The starting design was an 86-residue minibinder, modelled against a DUF1364 family protein from Pseudomonadota, which it met mainly through two helices and a short strand.

Target sequence: MIVAGTERTARGSNYRDRSLLDLAYQLNCTLQIDGVCEGGPGEPCHSNQSRHGKGGSIKAHDCFFASGCRSCHRELDQGKRFTREKKAEIWQRAHDLTMLQLWQQGYLQVRA

Starting design: DKDGEDLLRLALFVHSLVHLGRLPTPEEARNFRRRIKRLGKNPRLAEFAKDLSKIFNQVASQSKTPEEIEDALDAFMKKHFRFKGE

Computed backbone of the complex, before any changes:
Amino acid sequence: MIVAGTERTARGSNYRDRSLLDLAYQLNCTLQIDGVCEGGPGEPCHSNQSRHGKGGSIKAHDCFFASGCRSCHRELDQGKRFTREKKAEIWQRAHDLTMLQLWQQGYLQVRA
Amino acid sequence: DKDGEDLLRLALFVHSLVHLGRLPTPEEARNFRRRIKRLGKNPRLAEFAKDLSKIFNQVASQSKTPEEIEDALDAFMKKHFRFKGE
């Protein structure tokens, strides 16, 4: 959101903002994977897409997160139930819902 | 701010079309254009509405690749939205 789309930062450093990620705990799970979802409060779930800055040992930029419960987060990152493409679809839908919830709580705003 | 929310919802709608690899229905296109025209009358959002309308036209006409549209939407979000405390 505040990071350029496909452009990487100097030295490969990704955008980091702990206070932004902490907002995920105030939202309900947006991943809602059938048979896995616990419901209730989420935790920050980073994108696993390389265009969002994901590397082998490097998490995506912190603005690319979704609020997901622990069980859904584990399934998305480590589960074998879905293809990589399907996981990206699940995450992207959840990210959009997370952004809408942040807007509704006043954390995402139109620039003045 | 209902106008800012409507703009965000329209941006998310455009993004869903690209992510799902589908075109808008005629009804969705009419709804999008009506809402974006209304938002364009708000001086605070006129440039935002114009930018998003251009991206929607590229999706509807299939004149750009999905990757090009995703990049345009990321740039749109960075240009027009911010996180509080940024």

On the binder's first helix, Glu5, Leu8 and Arg9 covered the target patch around Leu100 and Trp103, while Leu12, His15 and His19 followed the target helix from Asp96 to Glu89. On the fourth helix, Glu70, Asp71 and Asp74 formed salt bridges with target Arg51. Binder residues His80 to Lys84 ran alongside target Tyr107 to Arg111, joined to them by backbone hydrogen bonds. All structures and outcomes were computed rather than measured, so every effect on binding is a prediction.

The first candidate, F83L, greatly underperformed the starting design in silico. Phe83, on the binder's strand, had rested against target Leu20, Met99 and Leu108, and with leucine the binder could not be placed reliably. Hydrophobic character alone was apparently insufficient without the broad aromatic ring.

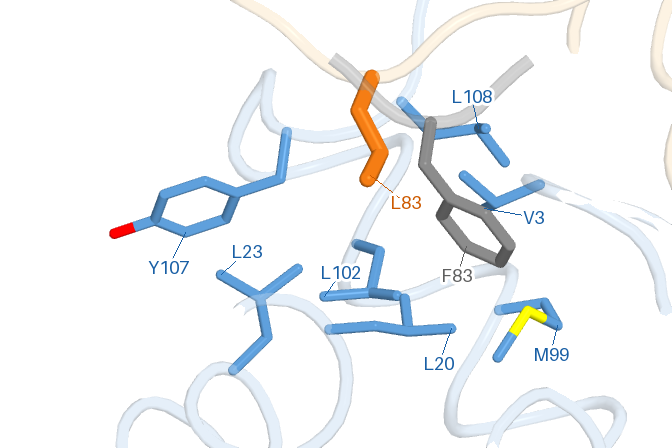
F83L, with the old side chain in gray, the new one in orange and target residues, including Leu20, Met99 and Leu108, in blue. Each close-up shows one of several predicted models, with close polar atoms joined by dashes; the text goes by what most predictions agree on, which may be fewer bonds.

E86P, at the binder's C-terminus, was inferior by the score. Glu86 had formed a salt bridge with target Arg111, whereas proline lay against target Leu23, and binder Lys79 gained a backbone hydrogen bond to Arg111. Proline's rigidity and lack of a polar side chain may have suited this tail poorly.

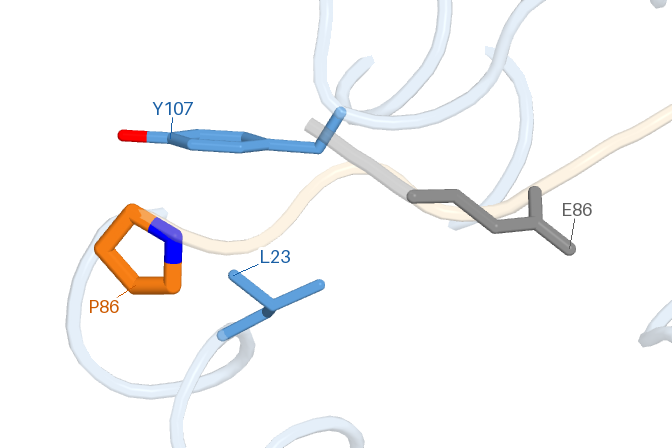
E86P beside target Leu23 and Tyr107, with the old binder laid onto the new pose.

The edit E5D was predicted to be severely damaging. Glu5 of the first helix had leaned on target Trp103, and the variant yielded no dependable model of the complex. Aspartate kept the charge, so its shorter reach or lower helix propensity was the likelier cause.

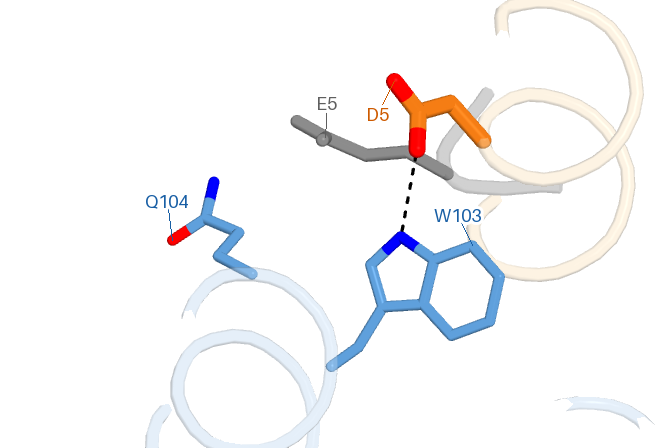
E5D near target Trp103 and Gln104.

In the fourth helix, K78I was predicted to destabilize the complex greatly. Lys78 had touched target Ile2 and made a backbone hydrogen bond to target Arg111, but the variant's placement was uncertain. A β-branched residue may have disturbed the helix end leading into the strand.

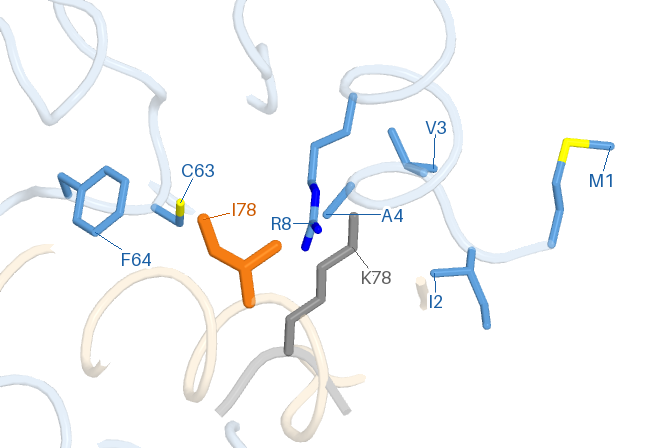
K78I among target residues including Ile2, Cys63 and Phe64.

E70M, earlier in the same helix, underperformed in silico. Methionine still lay against target Arg51 and made a backbone hydrogen bond to it, but the salt bridge of Glu70 was gone. The charge pairing was probably worth more than the neutral contact replacing it.

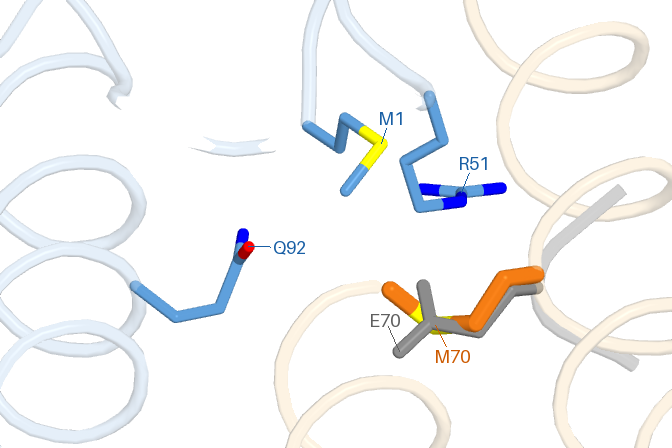
E70M with target Met1, Arg51 and Gln92.

The candidate F83K was far inferior by the score. No reliable arrangement emerged to replace the ring's contacts with target Leu20, Met99 and Leu108. Burying a charged amine among these nonpolar side chains would be expected to be costly.

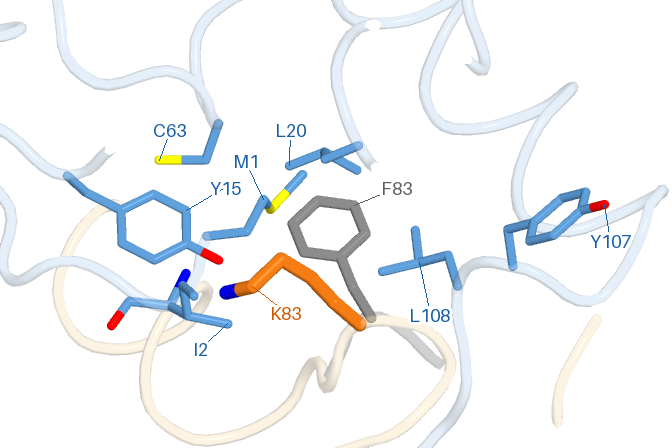
F83K laid onto the earlier design's pose, near target Leu20, Cys63 and Leu108.

E5R underperformed by a wide margin in silico. Where glutamate had met target Trp103, arginine left the binding mode unresolved. Although arginine can stack on tryptophan, this result and that of E5D suggested that both the length and the charge of glutamate mattered.

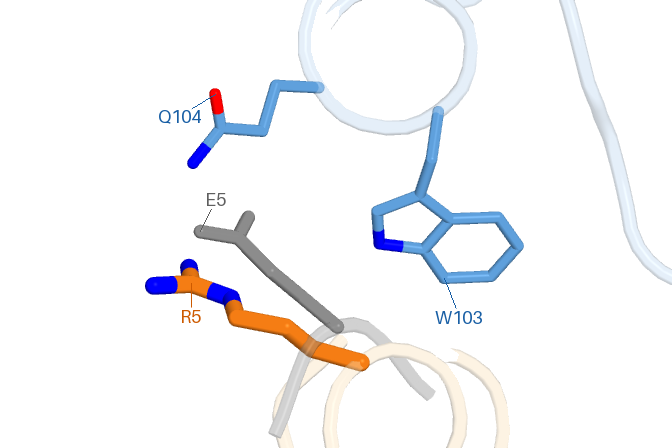
E5R beside target Trp103 and Gln104.

Strong destabilization of the complex was predicted for F83R. The variant could not be positioned with confidence. Arginine's guanidinium group is flat like a phenyl ring, but its charge presumably suited the nonpolar site around target Leu20 and Met99 poorly.

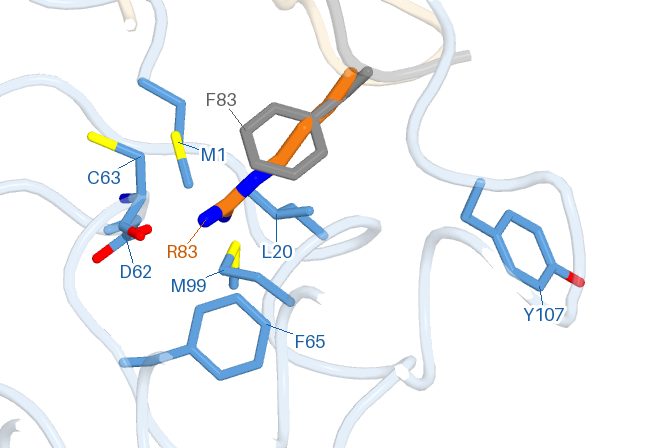
F83R superimposed on the earlier design's pose, with target Leu20, Cys63 and Met99.

F83P was predicted to be highly damaging. It gave no trustworthy complex to inspect. Proline removed the ring that had met the target's hydrophobic residues, and its constrained backbone may also have distorted the binder's strand.

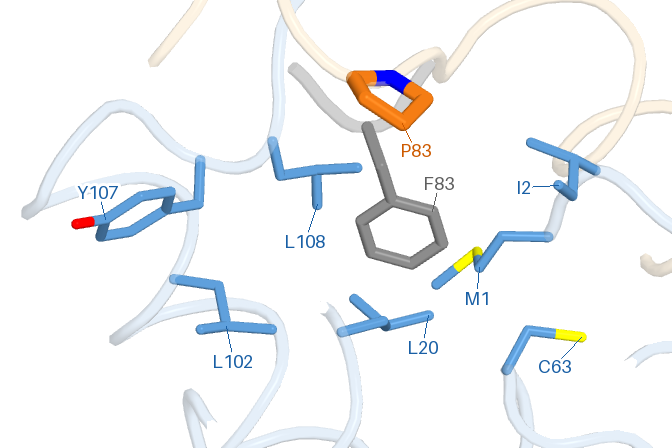
F83P laid onto the earlier design's pose, among target Leu20, Leu102, Tyr107 and Leu108.

With R9M, in the first helix, the design was far inferior by the score. Arg9 had lain against target Leu100, and the variant had no well-defined position. Methionine could in principle pack on leucine too, so the contact did not explain the result.

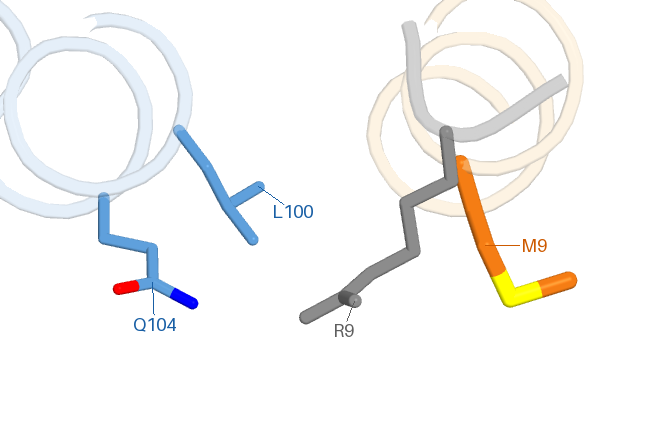
R9M overlaid on the earlier design's pose, near target Leu100 and Gln104.

E86Q outperformed the starting design in silico and became the working design. The salt bridge to target Arg111 gave way to hydrogen bonds with target Tyr15 and Asp17. Binder Lys79 gained a backbone hydrogen bond to Arg111, while binder Phe81 lost one. Because the Lys79 bond had also accompanied E86P, the benefit more plausibly came from the amide, which can donate a hydrogen bond to an aspartate that glutamate would repel.

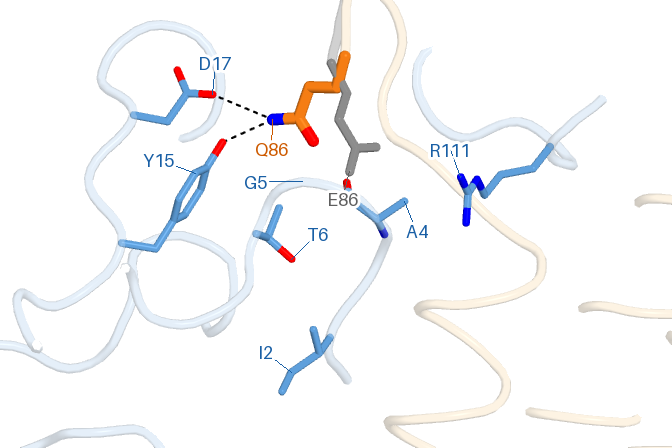
E86Q with target residues including Tyr15, Asp17 and Arg111.

Added to that design, H15Q was predicted to be advantageous and was carried forward. His15 of the first helix had contacted target Met1, Gln92 and Asp96, hydrogen-bonding to the last, whereas glutamine only grazed these residues and His95. Binder Leu12 gained contact with target Met99 and Leu100, and binder Leu8 with Met1, although binder Glu70 and Phe81 ceased packing against target Arg51 and Leu108, respectively. The flexible side chain may have let the helix's leucines settle closer to the target.

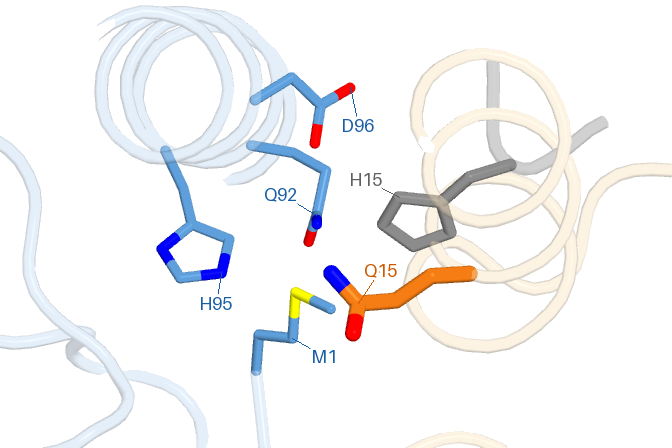
H15Q facing target Met1, Gln92, His95 and Asp96.

D74A, in the fourth helix, was predicted to stabilize the complex and joined the working design. By this stage Asp74 had been touching target Ile2 and pairing with target Arg8. Alanine instead sat against target His61 and Phe64, and the binder shifted position. Binder Asp1, Leu8 and Gln15 gained contacts with target Trp103, Met99 and Phe64, respectively, while binder Leu8, Ser16 and His19 lost theirs with target Met1, Asp96 and Arg51. A small, helix-favoring methyl group probably fitted this aromatic surface better than a carboxylate could.

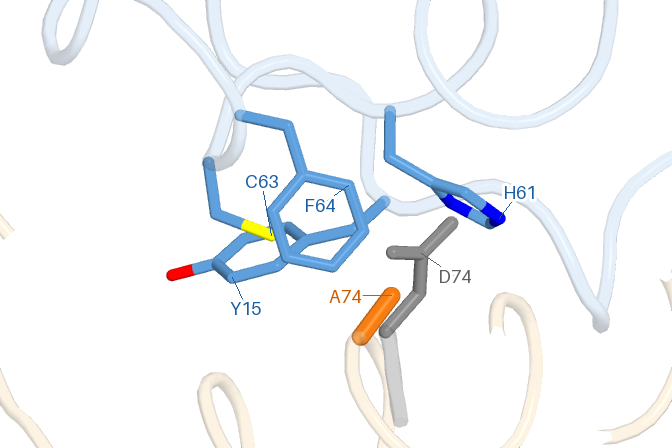
D74A near target Tyr15, His61, Cys63 and Phe64, with the old binder laid onto the new pose.

L20M was predicted to be tolerated, with no clear gain, and was not kept. Leu20 of the binder's first helix had touched target Ala88, Glu89 and Gln92, and methionine retained the contacts with Ala88 and Glu89. Either nonpolar side chain seemed adequate here.

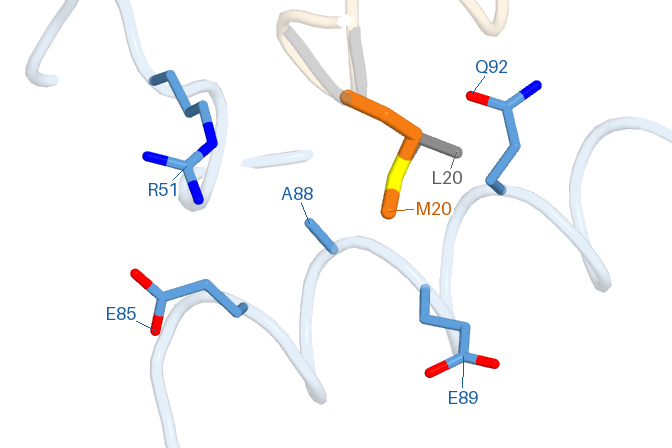
L20M beside target Ala88, Glu89 and Gln92.

The candidate D71F was about level with the working design by the score and was set aside. Asp71, on the fourth helix, had touched target Ser13 and hydrogen-bonded to target His61, whereas phenylalanine lay against target Gly12, Asn14 and His61. The new packing may have roughly offset the lost bond.

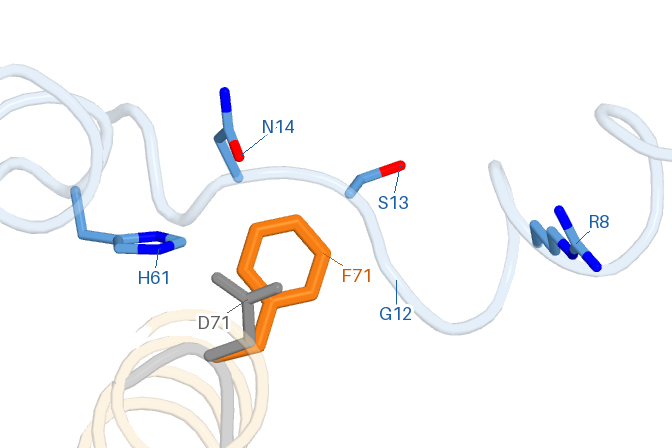
D71F with target Gly12, Ser13, Asn14 and His61.

M77W performed much like the working design in silico and was not adopted. Met77 of the fourth helix had contacted target Cys63, and tryptophan also reached target Tyr15, Met99 and Leu108. Binder Gln15 switched its hydrogen bond from target Gln92 to His95, and binder His19 and Leu20 lost packing against target Ser47 and Gln92, respectively. Gains around the larger ring were perhaps cancelled along the first helix.

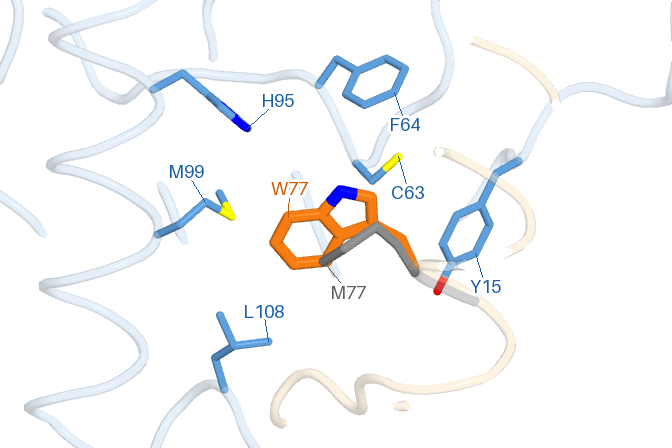
M77W among target Tyr15, Cys63, Met99 and Leu108.

The best design overall combined E86Q, H15Q and D74A. It was far superior to the start by the score, and its interface was predicted with confidence.

Final design: DKDGEDLLRLALFVQSLVHLGRLPTPEEARNFRRRIKRLGKNPRLAEFAKDLSKIFNQVASQSKTPEEIEDALAAFMKKHFRFKGQ

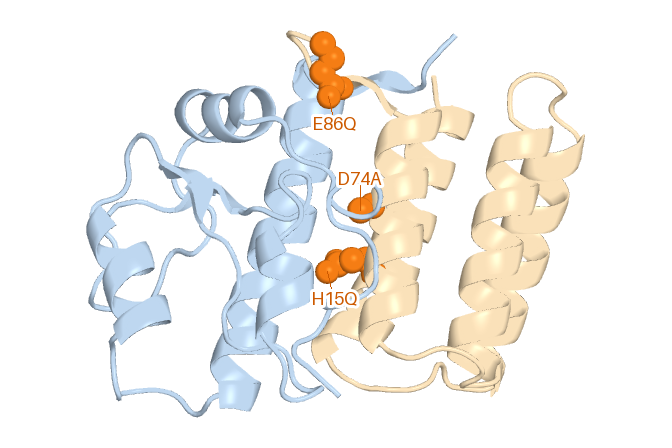
The final complex, with the target in pale blue, the binder in pale orange and the side chains that differ from the start as orange spheres.

Taken together, the predictions favored a binder that paired its backbone with target Tyr107 to Arg111 and covered the neighboring hydrophobic surface. In the final model, binder Phe83 sat among target Leu20, Leu23, Cys63, Met99, Leu102 and Leu108, while binder Leu8, Leu12 and Phe81 covered the region around target Leu100 and Trp103. Long, charged side chains were preferred at binder Glu5, Arg9, Glu70 and Lys78, although these were tested only before the shift, after which Glu70 hydrogen-bonded to target His52 and Ser57.

The predictions also favored glutamine at binder position 86, facing target Tyr15 and Asp17, glutamine at position 15, and alanine at position 74 against target His61 and Phe64. They disfavored smaller or charged replacements for Phe83, proline in the strand or tail, shortening or charge reversal at Glu5, and the nonpolar residues tried at positions 9, 70 and 78. Longer or bulkier hydrophobic side chains at binder positions 20, 71 and 77 were accommodated but brought no predicted advantage.